The target, a NUDIX domain-containing protein from Halobacteria: MTIEERTREEVDRRLARLKEEFGQFPVVEETAENDPEFFESGVEMVEEGWIGDAGAFVTDDDDRALLIRHESEPEKWGTPGGGHEPGERMAETARREVREETGVDVELTGVFRARRKTAVHADDPDRRFQMLTVWFDGDTREAEIDVGDDEIAEARWFAEPPDRVHDFLEARIVTWAERR

The starting design, a 94-residue minibinder: MDEVRRLIDAVERRIERARRRRRKDPWRLRMLEAALRVLRRLEAEGDDDEELRLKLWFIFKGLAIAFYDGFRLPGPELRTVDDVIRFLDFRDRR

Here is the predicted structure of the unmutated complex.
Amino acid sequence: MTIEERTREEVDRRLARLKEEFGQFPVVEETAENDPEFFESGVEMVEEGWIGDAGAFVTDDDDRALLIRHESEPEKWGTPGGGHEPGERMAETARREVREETGVDVELTGVFRARRKTAVHADDPDRRFQMLTVWFDGDTREAEIDVGDDEIAEARWFAEPPDRVHDFLEARIVTWAERR
Amino acid sequence: MDEVRRLIDAVERRIERARRRRRKDPWRLRMLEAALRVLRRLEAEGDDDEELRLKLWFIFKGLAIAFYDGFRLPGPELRTVDDVIRFLDFRDRR
């Protein structure tokens, strides 16, 4: 099997498992060309068992949303999350990343969005591989934040929407704010 | 040419920071190392301004993909050397 076929099957399998556990959710499709050097580095990661990333939109008992901002781009708020590690299910990735970035233990309750991304070699369009991003919903009873990651500028509980969020989060912030 | 050297220095500093972190990010580290290899090749080639600009655009695109995908940074357009350096070379505020 080609790397494209292997990664497509892996993404399909993971999506099917998530749908069985959490129900239906939107899956967006995205294709992007990668410079050959970056493409080959991605192939190496996939060969080692990497398949993408995951994180969560987390609320507490007061329906506040847990958001973070990165030191490299401090103007926009996003959800905690990060890269998959070989051997993990996507839910395990999300829980680990939320804890690592914010100190919060999350109980996952659903998926609000997933993305299948196809990376394409810029000089050879027949060379491709797929990646999966999963955005979970979750909650926590323990609201104490403890940022242990030097790339996280801030983690904060929001009772109301912040001024700016990353594009992928815009719709989720609207639905959260409307139900309050 | 100064631009390529400035980028190399910024990428090297970001790699050094990534290697010292308790929390590793092997995806990001690999992409930074790939960028460094391409930049060093560009420095050695000594291309004219037009060719250099095109090759830098591919590097900016690759870094944007590596950092602005998923949860890391669906972030700013990286259009200039200064944009890339500002993104890579943030202050430690902890």

At the site, binder helix 2 lies against a target helix bearing Glu37, Phe38, Ser41 and Met45. Binder arginines pair with an acidic target loop, Asp149 to Glu151, while the loop after binder helix 3 reaches a pocket lined by target Asp53, Gly55, Thr79 and Trp135. Every structure and outcome here is computed, and none is measured. Each design modifies the incumbent, the best one so far.

Problem: How do D69S, F71S, R72Q and L73N, all in the loop after helix 3, compare with the start?

Solution: This design comes out far ahead in the prediction and becomes the incumbent. Phe71 had occupied the pocket; now Gln72 does, hydrogen bonding to target Asp53, Thr79 and Trp135, while the Ser71 backbone bonds to target Asp53 and Arg115. Ser69 trades a salt bridge with target Arg115 for a hydrogen bond to target Lys117. Where Leu73 made little contact, Asn73 meets target His166 and Phe168 and bonds to the target Thr79 backbone. Satisfying these polar groups plausibly helps, but no single replacement can be credited.

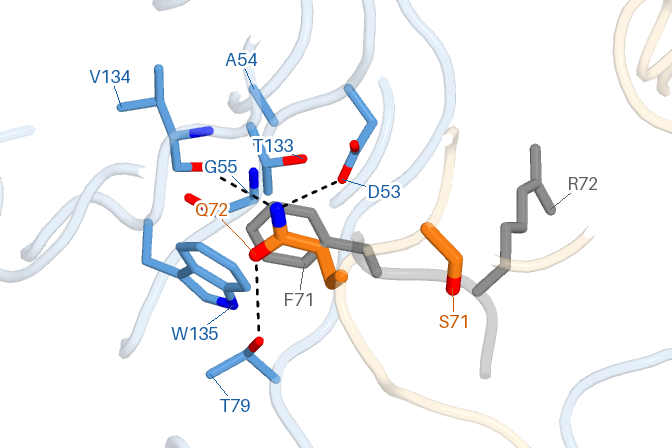
R72Q and F71S near target Asp53, Thr79 and Trp135, with old side chains gray, new ones orange and target residues blue. The close-ups each come from a single predicted structure, whose polar contacts are dashed; the text goes by what most predictions agree on, which may be fewer bonds.

Problem: What does M31Q, in helix 2, do?

Solution: It comes out behind. Met31 rested against target Phe38 and Ser41. Gln31 keeps the first contact and hydrogen bonds to the serine, but binder Arg30 and Arg37 lose their contacts with that serine. Nonpolar methionine probably suits the neighboring aromatic ring better than an amide does.

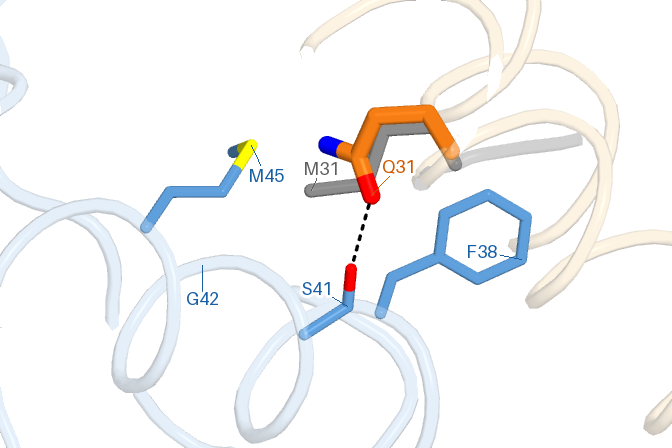
M31Q beside target Phe38 and Ser41.

Problem: How does the loop replacement N73H fare?

Solution: The prediction puts it far behind. Asn73 fitted against target Gly78, His166 and Phe168, whereas the histidine design cannot be placed reliably. A bulkier ring may fail to reproduce the amide's hydrogen bond to the target backbone.

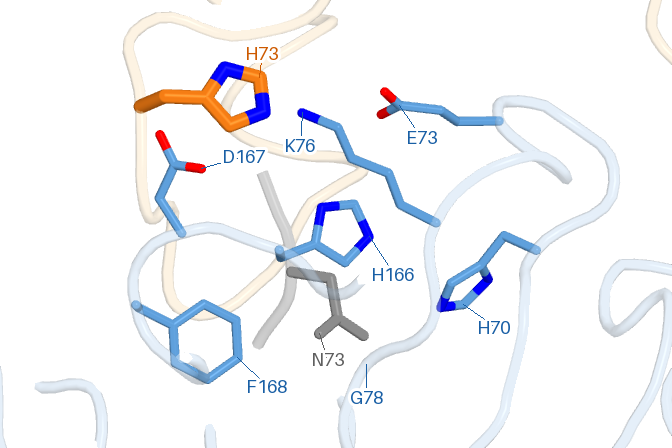
N73H with target Gly78, His166 and Phe168.

Problem: What follows from I65K, in helix 3?

Solution: The design falls behind. Both side chains only graze target Glu33 and Lys117, so local contacts explain little. Further along, binder Asn73 loses its hold on target Thr79 and Phe168, suggesting an indirect disturbance of the loop.

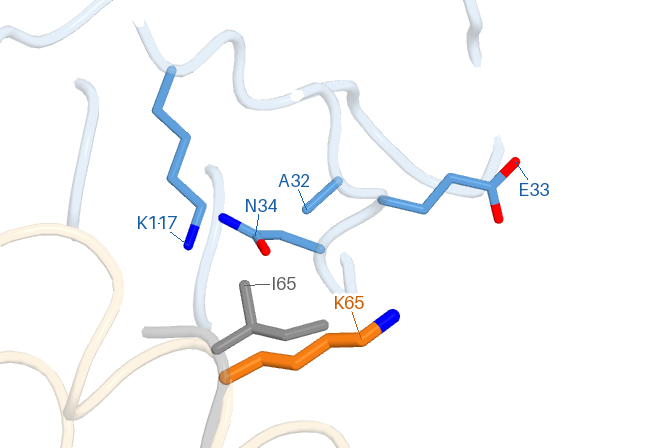
I65K near target Glu33 and Lys117.

Problem: Where does G70P, in the loop after helix 3, leave the design?

Solution: It comes out ahead, and Pro70 is carried forward. Gly70 hardly reached the target. Proline fills the pocket, contacting target Asp53, Ala54, Gly55, Gly81, Thr133 and Trp135, with backbone hydrogen bonds to target Thr79 and Trp135. Its ring probably both buries surface and stiffens the loop. The binder shifts, leaving its Gln72 against target His70 and His166.

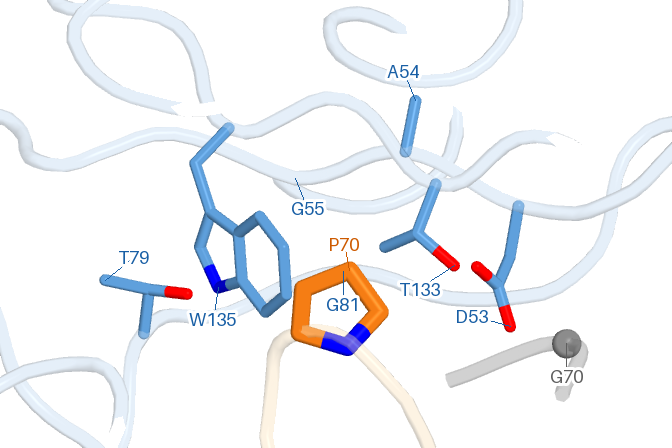
G70P among target Asp53, Gly55, Thr79 and Trp135.

Problem: What is the effect of R41K, in helix 2?

Solution: This design lands behind in the prediction. Arg41 formed a salt bridge with target Glu37, which Lys41 scarcely reaches here, and binder Tyr68 loses contact with target Trp135. Conserving a charge does not guarantee conserving its contacts.

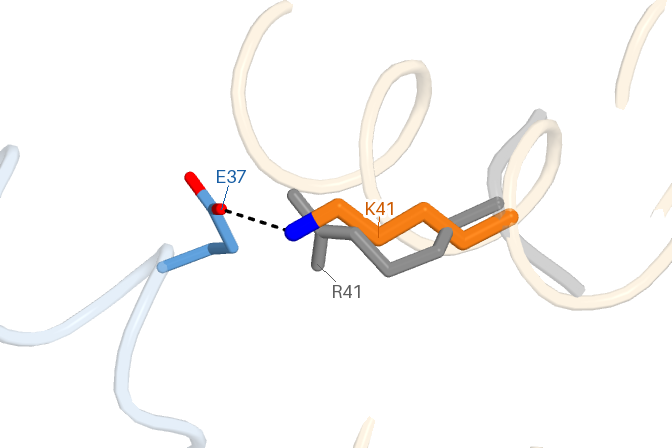
R41K beside target Glu37.

Problem: How do W27Y and R28P, early in helix 2, perform together?

Solution: They finish far behind. Trp27 lay against target Gly42, Met45, Trp50 and Met131; Tyr27 finds no lasting partner. Pro28 gains contact with target Ser41, but the binder moves and its Arg14 and Arg21 lose salt bridges to the acidic loop. Proline, lacking a backbone NH, may distort the helix.

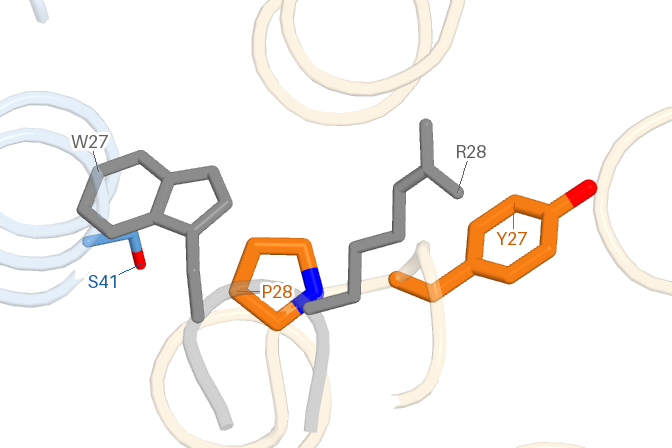
W27Y and R28P with target Ser41.

Problem: What happens with V38K in helix 2, F87Y in helix 4, and Q72K and R93F in loops?

Solution: The combination comes out far behind. Lys38 gains a salt bridge to target Asp35, but Lys72 gives up glutamine's hydrogen bonds to target Ser72 and Glu73. Tyr87 loses target Glu73, and Phe93 loses arginine's bond to the target Ser72 backbone. Loosening this target loop may outweigh the new bridge.

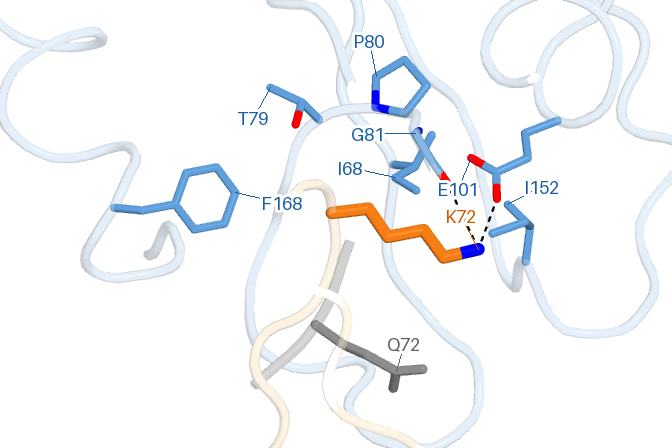
Q72K with target Thr79, Glu101 and Phe168.

Problem: What comes of A35V in helix 2 with the loop replacement P74V?

Solution: The prediction leaves the pair far behind. Each valine keeps roughly its predecessor's contact, Val35 on target Phe38 and Val74 faintly on target Glu73. However, binder Pro26 and Trp27 lose contacts. Extra bulk at 35 or a looser loop could be responsible.

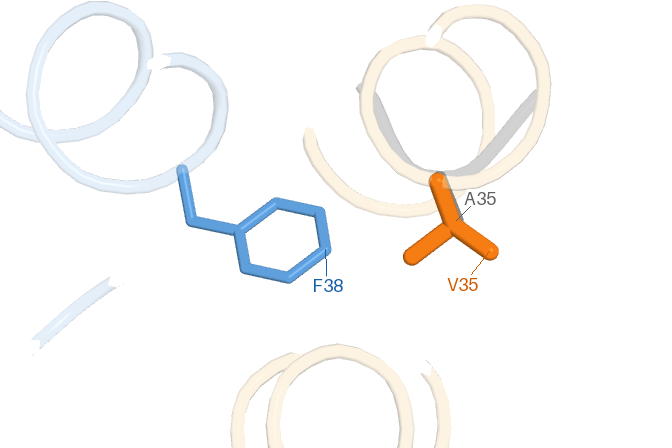
A35V beside target Phe38.

Problem: How does R41Y in helix 2 fare alongside the loop replacements Y68L, E77V and R93K?

Solution: It ends far behind, with no dependable placement on the target. The replacements remove the charges behind two salt bridges, Arg41 to target Glu37 and Glu77 to target Lys76, and the Tyr68 ring that met target Arg115, Trp135 and Phe168. Their effects cannot be separated.

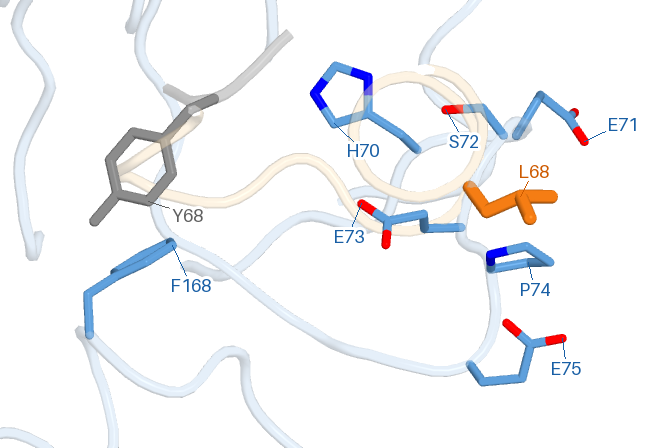
Y68L with target His70, Glu73 and Phe168.

Problem: What do Q72R, in the loop, and F87Y, in helix 4, produce?

Solution: They come out far behind in the prediction. Tyr87 keeps phenylalanine's contacts. Arg72 still lies against target His70 and His166 but lacks the hydrogen bonds to target Ser72 and Glu73. Losing glutamine's amide is a plausible cause, although F87Y is not ruled out.

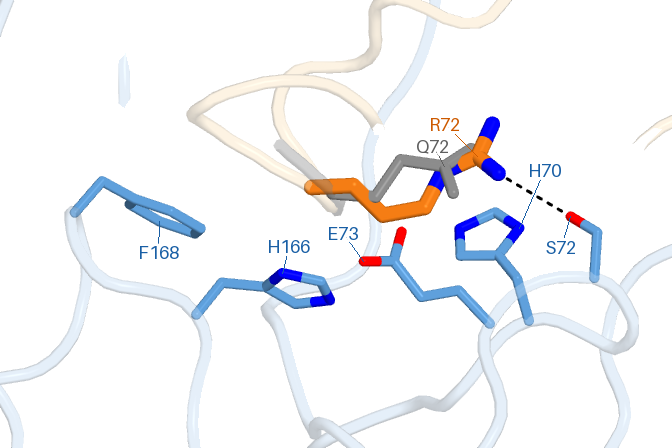
Q72R among target His70, Ser72, Glu73 and His166.

Problem: How do G62L in helix 3 and F90Y near the C-terminus compare with the incumbent?

Solution: They trail far behind. Leu62 contacts target Asn34, Asp35 and Phe38, where glycine touched little, while Tyr90 loses target Glu151. Binder Arg23, Pro26 and Arg30 also shed contacts, so the added bulk may interfere with the fit elsewhere.

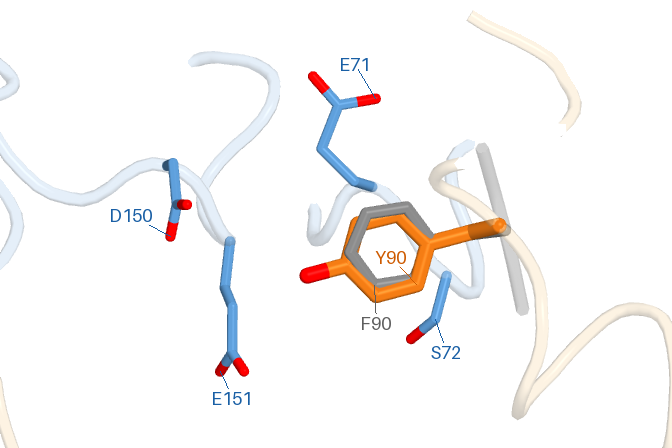
F90Y near target Glu71, Ser72 and Glu151.

Problem: What does W27Y do alone?

Solution: It comes out about level, and the incumbent stays. Tyr27 holds target Met45 and Trp50, though not target Gly42 or Met131. A smaller aromatic seems sufficient, which points to R28P, alone or in combination, as the trouble in the earlier pair.

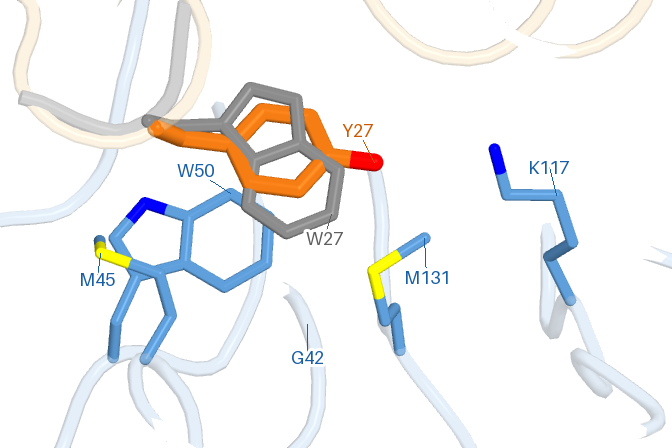
W27Y beside target Met45 and Trp50.

Problem: What results from R37Y in helix 2 with N73S in the loop?

Solution: The design drops far behind, and its position on the target is uncertain. Arg37 had bonded to target Glu37 and Ser41, and Asn73 to target His166 and Asp167. Tyrosine lacks the charge and serine the reach, and either could matter.

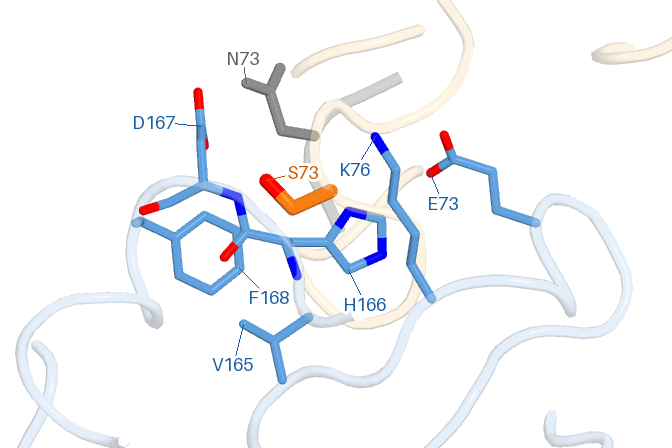
N73S with target His166, Asp167 and Phe168.

Problem: How does R41K fare when joined by the loop replacement Y68E?

Solution: The pair comes out ahead in the prediction, and both are kept. Glu68 exchanges tyrosine's aromatic contacts for salt bridges with target Arg115 and Lys117, despite the like charge of target Glu30 nearby. This time Lys41 bridges to target Glu37. Since R41K alone fell behind, the gain probably comes from Glu68 complementing that basic patch.

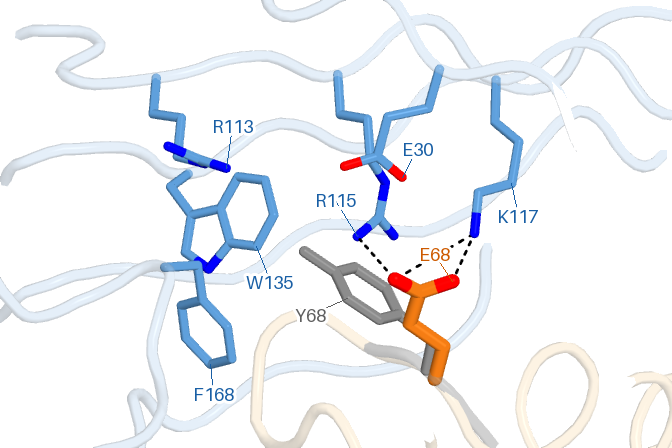
Y68E near target Glu30, Arg115 and Lys117.

Problem: What about the loop replacements R22M, E68H and S71E, with F87L in helix 4?

Solution: Together they fall far behind, and the binder shifts. His68 loses both salt bridges. Glu71 picks up target Arg115 but forfeits serine's bonds to the backbone of target Thr79 and Gly81. Leu87 only brushes target Ser72, and position 22 makes little contact either way. Relocating the acid apparently does not compensate.

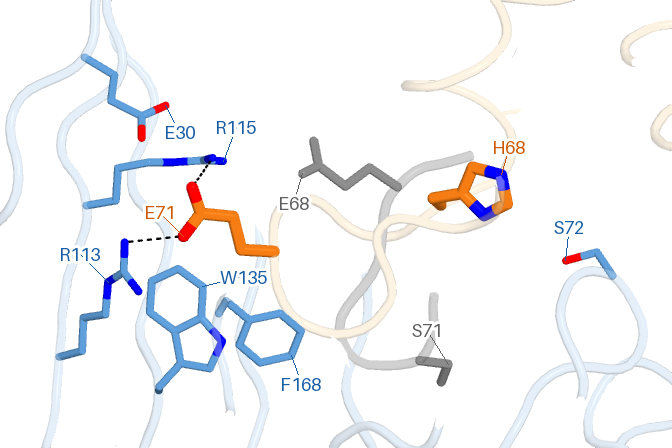
S71E and E68H with target Glu30, Arg115 and Trp135.

Problem: What is the outcome of F58M and K61Q, both in helix 3?

Solution: The prediction is roughly a tie, so neither is kept. Met58 contacts target Asn34 and Asp35 instead of target Glu33 and Ala122, and position 61 goes from marginal contact to none that persists. This edge of the interface appears tolerant.

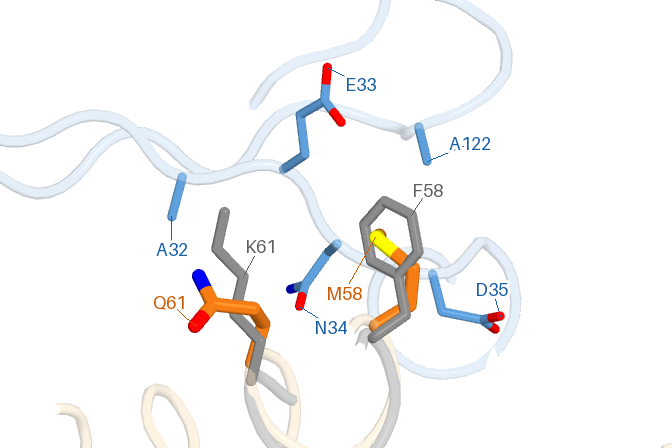
F58M and K61Q near target Glu33, Asn34, Asp35 and Ala122.

Problem: How do M31E and R37H in helix 2 perform with N73A and F90I in loops?

Solution: They come out far behind, in a shifted pose. Glu31 loses target Phe38, His37 loses target Glu37 and Ser41, and Ala73 loses the hydrogen bonds to target His166 and Asp167. Ile90 moves from target Glu71 and Ser72 to target Glu151. With so many losses, no one replacement can be blamed.

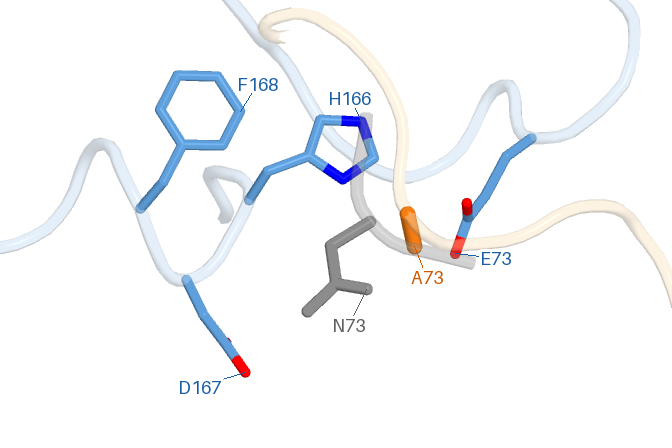
N73A with target His166, Asp167 and Phe168.

The best design overall, far ahead of the start in the prediction, carries R41K, Y68E, D69S, G70P, F71S, R72Q and L73N: MDEVRRLIDAVERRIERARRRRRKDPWRLRMLEAALRVLRKLEAEGDDDEELRLKLWFIFKGLAIAFESPSQNPGPELRTVDDVIRFLDFRDRR

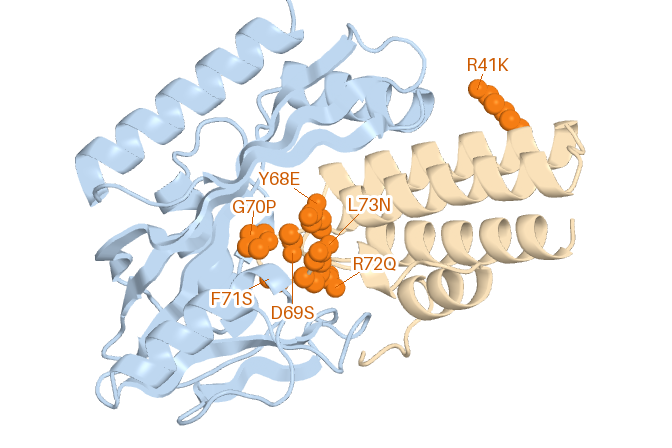
The final complex, with the target pale blue, the binder pale orange and side chains that differ from the start as orange spheres.

Against this target, the predictions favor a closely fitted binder loop from 68 to 73. They favor an acid at 68 facing target Arg115 and Lys117, proline at 70 in the pocket by target Trp135, and neutral hydrogen-bonding side chains at Ser71, Gln72 and Asn73. Single replacements support Pro70 and Asn73; evidence for the others comes from combinations.

Along binder helix 2, the favored pattern is an aromatic at 27 against target Met45 and Trp50, methionine at 31 against target Phe38, and positive charges at 37 and 41 facing target Glu37. The best model also keeps binder Arg14, Arg21 and Arg23 paired with target acids, and binder Phe87 and Phe90 against target Ser72, though none of these five is varied alone.

The predictions disfavor histidine at binder position 73, glutamine at 31, lysine at 65 and probably proline at 28. Less certainly, since these appear only in combinations, they discourage positive charge at 72 and added bulk at 35 or 62.